Q: The target is bacterial ribosome-binding factor A: MKKRADRVSQLLRQIISEAITFRWKHPHAQQITVQQVKVTDNIRSAKVYVGIMGEEVTKAEALEGLQDAVGFFKNEISQQTKLQFMPELKFIYDDTLDHADRINNLLNSIKK

The starting minibinder is: SLEERERQRLIRRFMRELLRNLAIINSLAFDGKYEEAVKRAKEFFDSWRKEVYKHFPSEPVMDEINALEKSILNFIKVIRQ

Co-folded model of the target and the binder:
């Protein structure tokens, strides 16, 4: 049986991912992937781990946009679930996909 | 050319191996298996970078691979906190 925090984490991951994909109007939304959500045991805080593809400026703008849009995401959550308290959302950047993309580009750029 | 097709096939294989292993490492870390995630990462990158270098001896490629390994090890620490 999954713990309550784990169930909420999975639910928030789904809600936030869907909101980014279909409803959030930001120029870099399509470059953002929600990797995971981790909610504290008391459901007061949620870390949202995201990957962002693109140049350094794109990554900075996307992350700033996510943090500025916390209200939008809280509204999306409130419309789809009932939580006693709305957790504080913190977006945390994961740059591993960026490194993989750069490796691929470097390998393809080697001429023989 | 046949040589270029072989080169492209090898690059696709290396990238497929990388992405699969990154997904496994991330899954371990998010499941709370931090020591296993670190061990998997170190073992994978030690072997994989050698195979990549054997076919593509490029300093910029090795630098980026090393940066990626450092990044995933740090990300495991971030998840653990």
């Amino acid at each position: 049986m999954k713990k309550r925090a784990d169930r909420v984490s999975q639910l928030l991951r789904q809600i936030i991912s869907e909101a980014i994909t279909f409803r959030w109007k930001h120029p870099h939304a399509q470059q953002i992937t929600v990797q995971q959500v981790k909610v504290t045991d008391n459901i007061r805080s949620a870390k949202v781990y995201v990957g962002i593809m693109g140049e350094e400026v794109t990554k900075a703008e996307a992350l700033e946009g996510l943090q500025d849009a916390v209200g939008f995401f809280k509204n999306e959550i409130s419309q789809q679930t009932k939580l006693q308290f709305m957790p504080e959302l913190k977006f945390i950047y994961d740059d591993t996909l960026d490194h993989a993309d750069r490796i691929n580009n470097l390998l393809n750029s080697i001429k023989k | 050319s046949l040589e270029e097709r072989e080169r492209q096939r090898l690059i696709r294989r290396f990238m497929r191996e990388l992405l699969r292993n990154l997904a496994i490492i991330n899954s371990l870390a998010f499941d709370g298996k931090y020591e296993e995630a670190v061990k998997r990462a170190k073992e994978f990158f030690d072997s994989w970078r050698k195979e990549v270098y054997k076919h593509f001896p490029s300093e910029p490629v090795m630098d980026e691979i090393n940066a990626l390994e450092k990044s995933i090890l740090n990300f495991i620490k971030v998840i653990r906190q």

A: All structures and binding changes here are computed predictions, not laboratory measurements.

Q: What comes of mutating the binder from F to L at position 30 and F to W at position 75?

A: Predicted affinity decreases. In helix 1, L30 still touches target Q36 but no longer reaches Y49. In helix 3, W75 keeps Y49 and hydrogen-bonds to Q36, but leaves target D94, while binder I72 loses target T96. New hydrogen bonds elsewhere apparently don't compensate, and the starting sequence remains the working design.

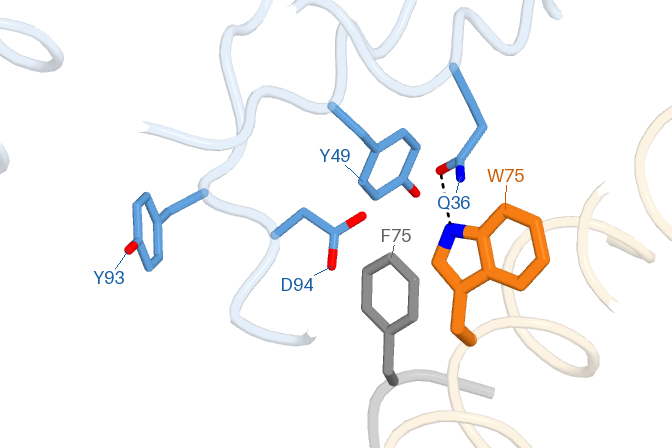
F to W at position 75 near Q36, Y49 and D94, with the old side chain gray, the new one orange and target residues blue. Here and below, any dashes link polar atoms that lie close in one sampled model; the text goes by what most predictions agree on, which may be fewer bonds.

Q: And V to E at position 78, in helix 3?

A: This is predicted to be beneficial. Valine touched only target I92. Glutamate keeps that contact and adds a salt bridge and a backbone hydrogen bond with target K47. A long acidic side chain seems well suited to a site with a lysine beside a hydrophobic residue. E78 joins the working design.

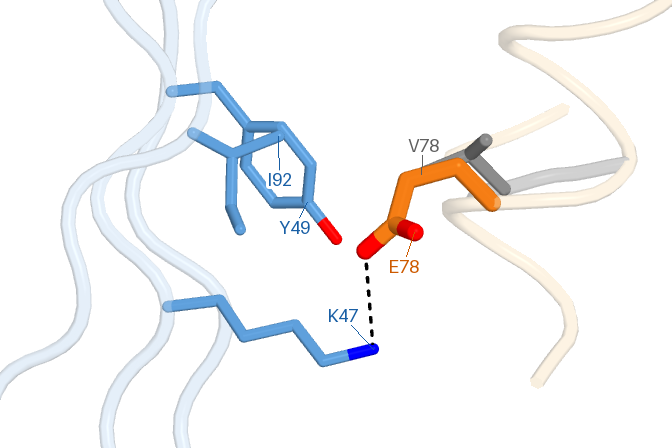
V to E at position 78, with target K47, Y49 and I92.

Q: What about E to K at both positions 64 and 78?

A: Predicted affinity is much lower, so neither is kept. In helix 3, E64 had a salt bridge to target R102, a hydrogen bond to H99 and contacts with I103 and L106; K64 retains only L106. K78 has no lasting contact. Both mutations put positive charge near positive target residues, which probably hurts.

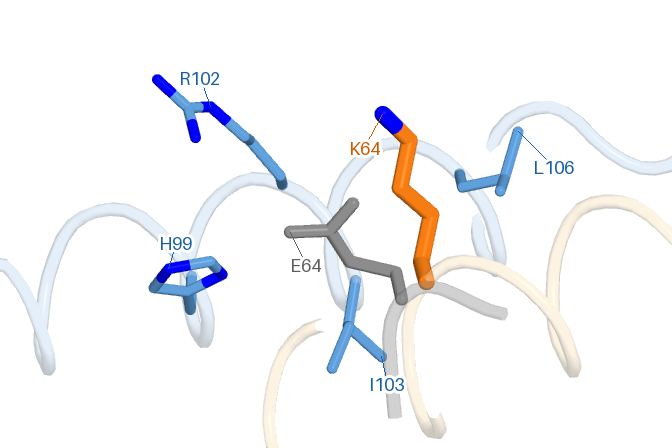
E to K at position 64, with target H99, R102, I103 and L106.

Q: Next, R to K at position 7 and V to E at position 61?

A: The pair is predicted to be strongly deleterious and is dropped. R7, in helix 1, hydrogen-bonded to the target backbone at L107, N108 and I110, whereas K7 just rests against N108. V61, in helix 3, lay against target L106 and L107; E61 loses L107 and brings a charge to a hydrophobic patch. This step alone can't separate the effects.

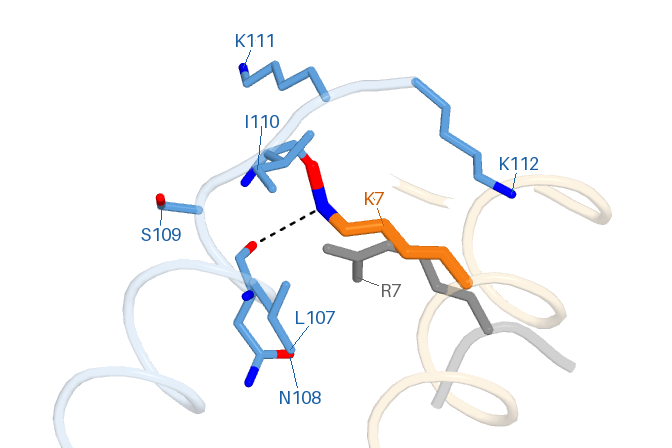
R to K at position 7, with target L107, N108 and I110.

Q: How do I to Q at position 11 and I to H at position 79 fare?

A: Predicted affinity decreases sharply, and both are discarded. Q11, in helix 1, keeps target L107 and N108 and adds hydrogen bonds to N104 and N108. H79, in helix 3, stays against target Y49 but loses a backbone hydrogen bond to K38. Binder R7, F30 and E64 also shed contacts. The new polar bonds may not repay the loss of hydrophobic side chains.

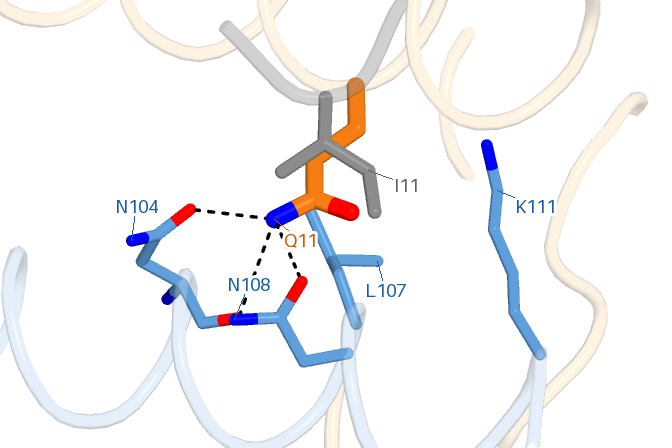
I to Q at position 11, with target N104, L107 and N108.

Q: What happens with N to K at position 26 and L to F at position 68?

A: Predicted affinity increases. N26, in helix 1, only grazed target D94, while K26 forms a salt bridge with it and hydrogen-bonds to T96. In helix 3, the larger F68 keeps leucine's contacts with target T96, H99 and I103 and adds A100. Either charge pairing or fuller packing could be responsible, and both mutations carry forward.

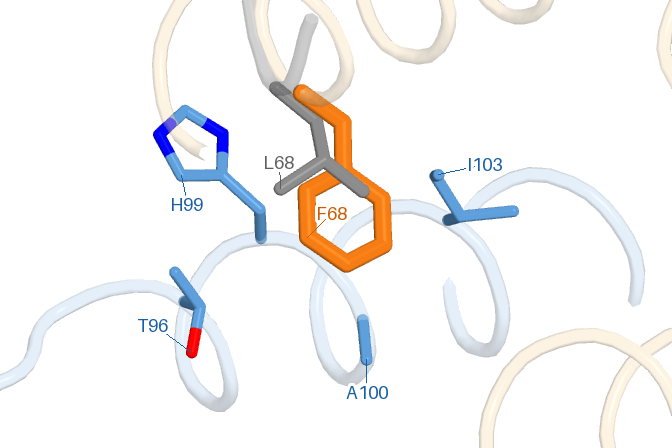
L to F at position 68, with target T96, H99, A100 and I103.

Q: And F to L at position 56 with E to R at position 78?

A: Predicted affinity is far lower, so the working design stands. In a binder loop, L56 keeps target L107 but loses I110. R78 gives up the salt bridge to target K47 and the contacts with Y49 and I92. As with lysine here, a positive charge facing K47 is a plausible cause.

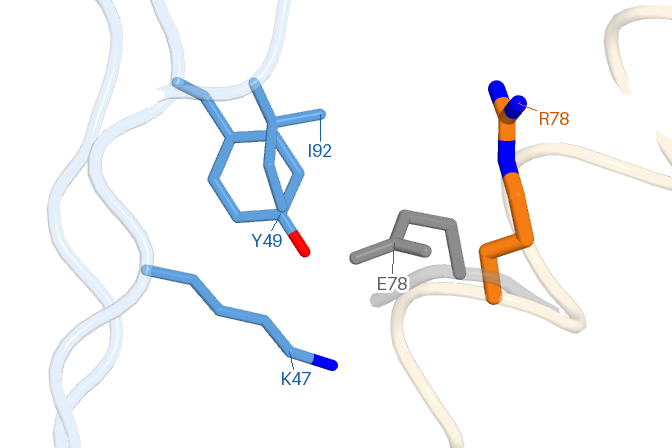
E to R at position 78, with target K47, Y49 and I92.

Q: What of K to Q at position 26 and S to Y at position 71?

A: Together they are predicted to be deleterious and are set aside. Uncharged Q26 still hydrogen-bonds to target T96 but loses the D94 salt bridge. In helix 3, S71 hydrogen-bonded to target D95; Y71 bonds to its backbone and spreads across D95, T96 and H99. Binder L22 and F75 lose T96, so the ring may crowd its neighbors.

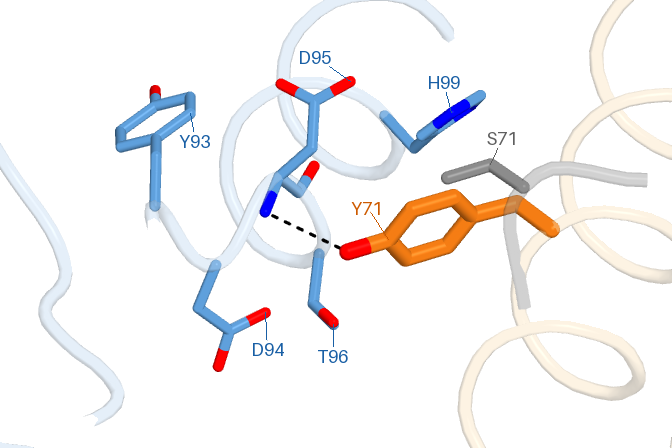
S to Y at position 71, with target D95, T96 and H99.

Q: Then L to R at position 22 and F to M at position 68?

A: Predicted affinity is higher, and both enter the working design. L22, in helix 1, simply touched target T96. R22 also hydrogen-bonds to it, reaches L97 and forms a salt bridge with D94, while binder K26 shifts its hydrogen bond from T96 to Q35. Flexible M68 keeps target H99, A100 and I103, and binder I72 now meets T96 in its place. Neither mutation can be credited alone.

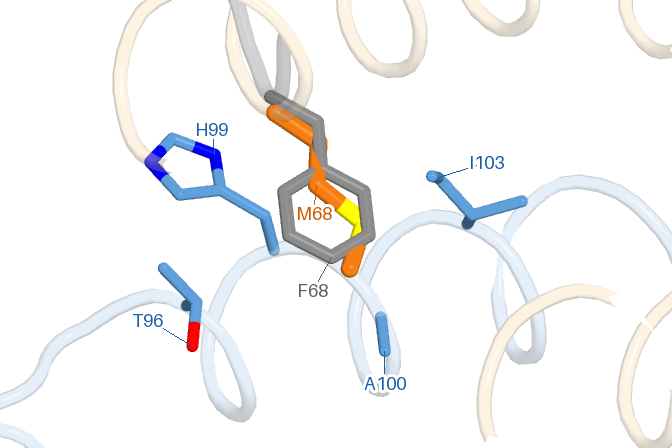
F to M at position 68, with target T96, H99, A100 and I103.

Q: What does M to N at position 68 do?

A: It decreases predicted affinity, so M68 stays. Asparagine gains a hydrogen bond to the backbone of target T96 and keeps H99 and I103, but loses A100. A short polar side chain probably fills this largely nonpolar site less well.

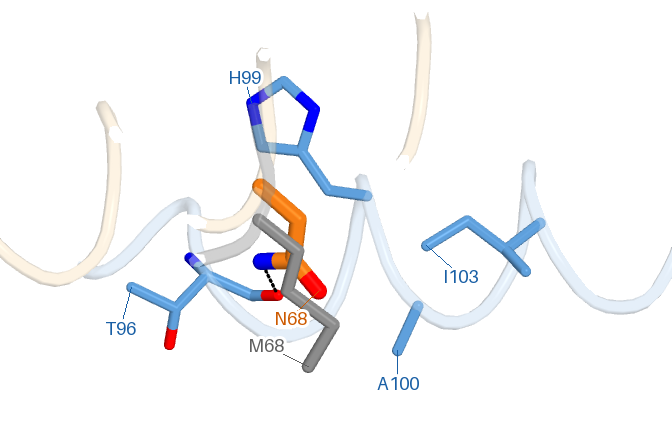
M to N at position 68, with target T96, H99, A100 and I103.

Q: And R to K at position 7 by itself?

A: That is predicted to be neutral, and R7 is retained. The hydrogen bond to the target backbone at L107 gives way to bonds at N108 and I110, so either long, basic residue seems to serve. This points to E61 as the likelier problem in the earlier pair, although the working design has changed since.

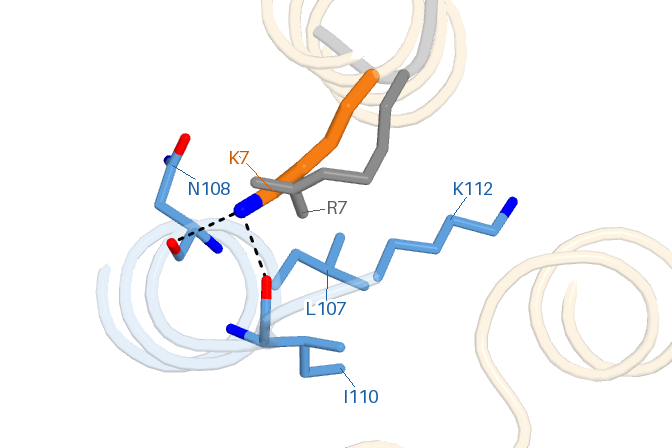
R to K at position 7, with target L107, N108 and I110.

Q: How about E to D at position 78?

A: Predicted affinity is lower, and E78 stays. Aspartate preserves the salt bridge to target K47 and the hydrogen bonding to Y49, but loses I92. Charge alone seems insufficient, with glutamate's extra methylene likely supplying useful reach.

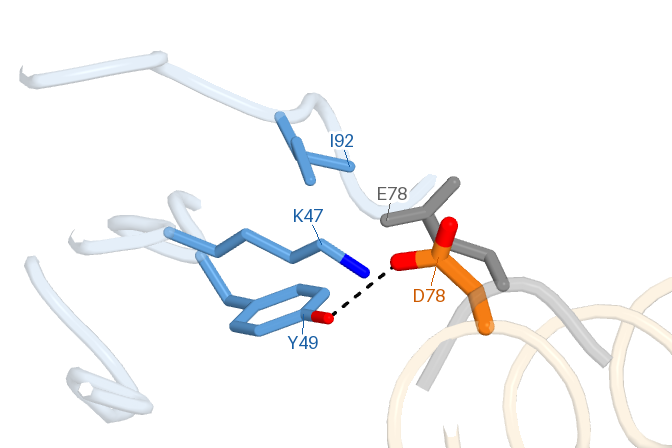
E to D at position 78, with target K47, Y49 and I92.

Q: What follows from R to F at position 22 and E to I at position 64?

A: Predicted affinity is about the same, so the working design is unchanged. F22 lies against target T96 and L97, and I64 against R102 and I103, but the salt bridges to D94 and R102 disappear. Hydrophobic contact may substitute for them, or the mutations may offset each other.

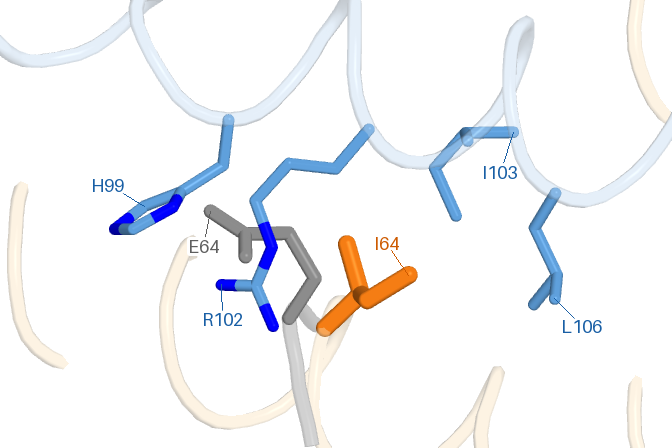
E to I at position 64, with target H99, R102, I103 and L106.

Q: And R to A at position 7 with S to A at position 58?

A: These are predicted to be highly deleterious and are not adopted. Neither alanine holds a target contact. R7 had bonded to the backbone of target L107, whereas S58, in the loop, only brushed I110, making position 7 the likelier cause. Binder I11, M15 and L18 also lose contacts, suggesting that helix 1 sits less snugly.

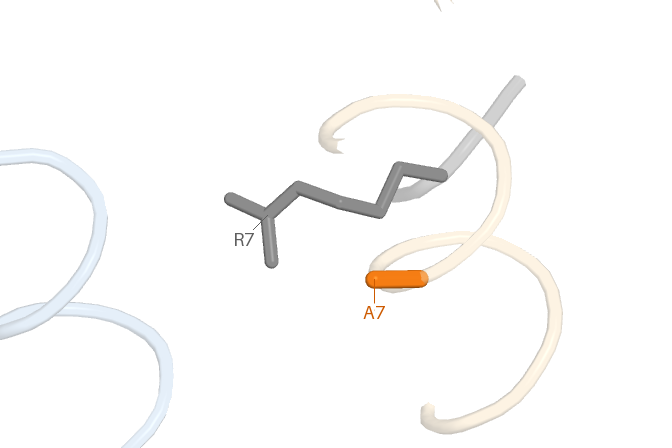
R to A at position 7, with the old binder laid onto the new pose and no target residue close enough to draw.

Q: What about F to S at position 56?

A: The mutation is predicted to be neutral and isn't carried forward. Serine gives up the ring's contacts with target L107 and I110, while binder P60 picks up L106 and S71 picks up H99. The loop's aromatic contact appears dispensable.

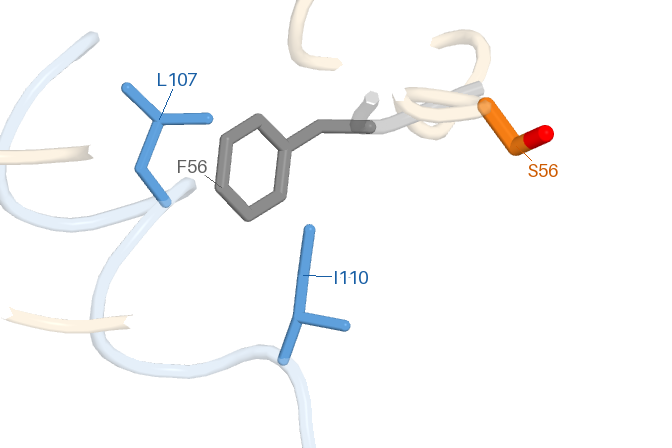
F to S at position 56, with target L107 and I110.

Q: And F to L at position 56 with Q to F at position 81?

A: Predicted affinity decreases, so both are left out. L56 again loses target I110. At the binder's C-terminus, Q81 made a backbone hydrogen bond with target K47, which F81 scarcely contacts. Since position 56 tolerates serine, position 81 is the more probable source, though it isn't isolated.

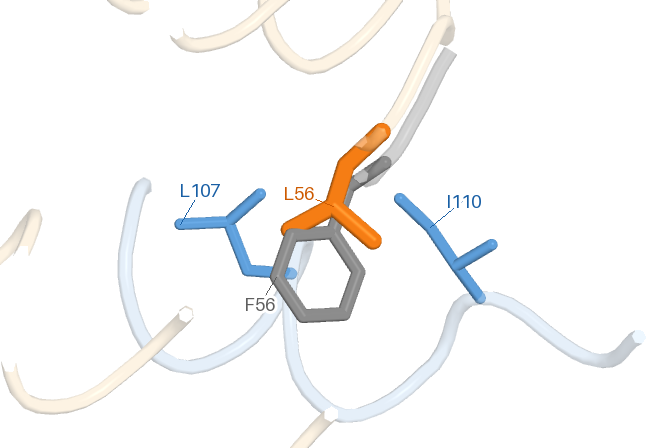
F to L at position 56, with target L107 and I110.

Q: What does Y to G at position 34, in helix 2, do?

A: Predicted affinity is much lower, and Y34 stays. Tyrosine hydrogen-bonded to target K38, and glycine makes no lasting contact. That bond alone may not explain so large a drop: glycine also favors helices poorly and could loosen the binder's fold.

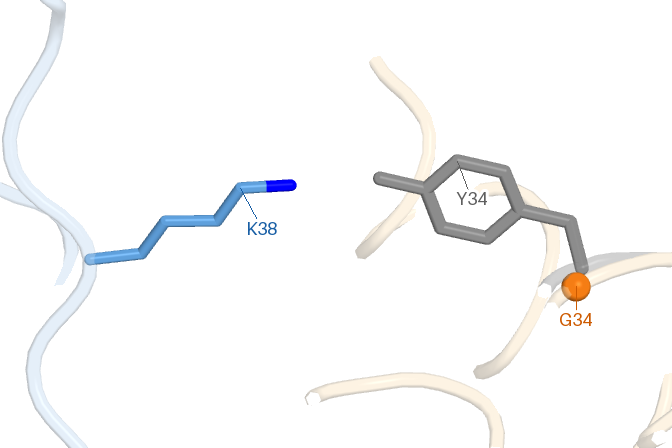
Y to G at position 34, with target K38.

Q: How does I to L at position 11 compare?

A: Predicted affinity is essentially unchanged, and I11 is kept. Leucine sits against target L107 and N108 just as isoleucine does, suggesting that hydrophobic bulk matters more here than branching.

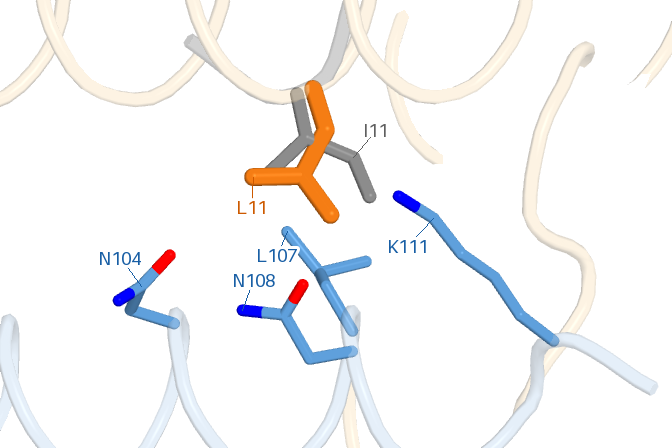
I to L at position 11, with target L107 and N108.

Q: And F to R at position 30?

A: It is predicted to be strongly deleterious, so F30 remains. Arginine keeps target Q36 but loses Y49, as leucine did, and binder E78 loses I92 and its backbone hydrogen bond to K47. The aromatic ring probably helps seat the binder against the target's strands.

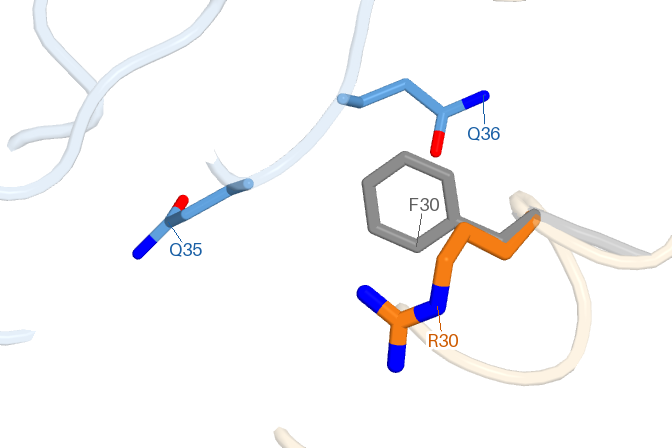
F to R at position 30, with target Q35 and Q36 and the old binder laid onto the new pose.

Q: Which design is best overall?

A: It carries L to R at position 22, N to K at position 26, L to M at position 68 and V to E at position 78. Its modelled interface is confident, and its predicted affinity is far higher than at the start.

Its sequence is: SLEERERQRLIRRFMRELLRNRAIIKSLAFDGKYEEAVKRAKEFFDSWRKEVYKHFPSEPVMDEINAMEKSILNFIKEIRQ

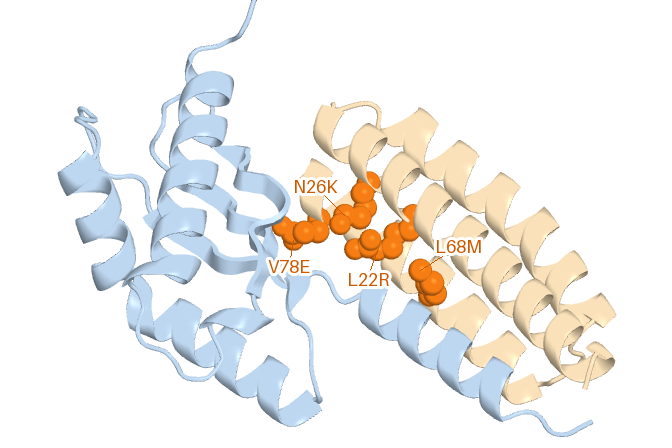
The final complex, with the target pale blue, the binder pale orange and side chains that differ from the start as orange spheres.

Q: What does this target want from a binder?

A: Along the target's helix from T96 to N108, the predictions favor hydrophobic side chains: isoleucine or leucine at binder position 11, valine at 61 and methionine at 68, supported by M15, L18, I65 and I72, which were never varied. At the target's strands, they favor an aromatic F30 against Y49, alongside F75 and I79, and Y34 reaching K38.

Around these contacts, they favor complementary charge and sufficient reach: glutamate at binder position 78 for target K47 and I92, basic residues at 22 and 26 near target D94, and arginine or lysine at 7 for the target backbone. Binder E64 pairs with target R102, though it and R22 can be exchanged together for hydrophobic residues. Position 56 is tolerant.

The predictions disfavor aspartate at 78, asparagine at 68, arginine at 30 and glycine at 34. From paired mutations, and so less certainly, they also disfavor positive charge at 64 or 78, polar residues at 11, 61 or 79, and alanine at 7. Extra hydrogen bonds seem a poor trade when they cost hydrophobic contact.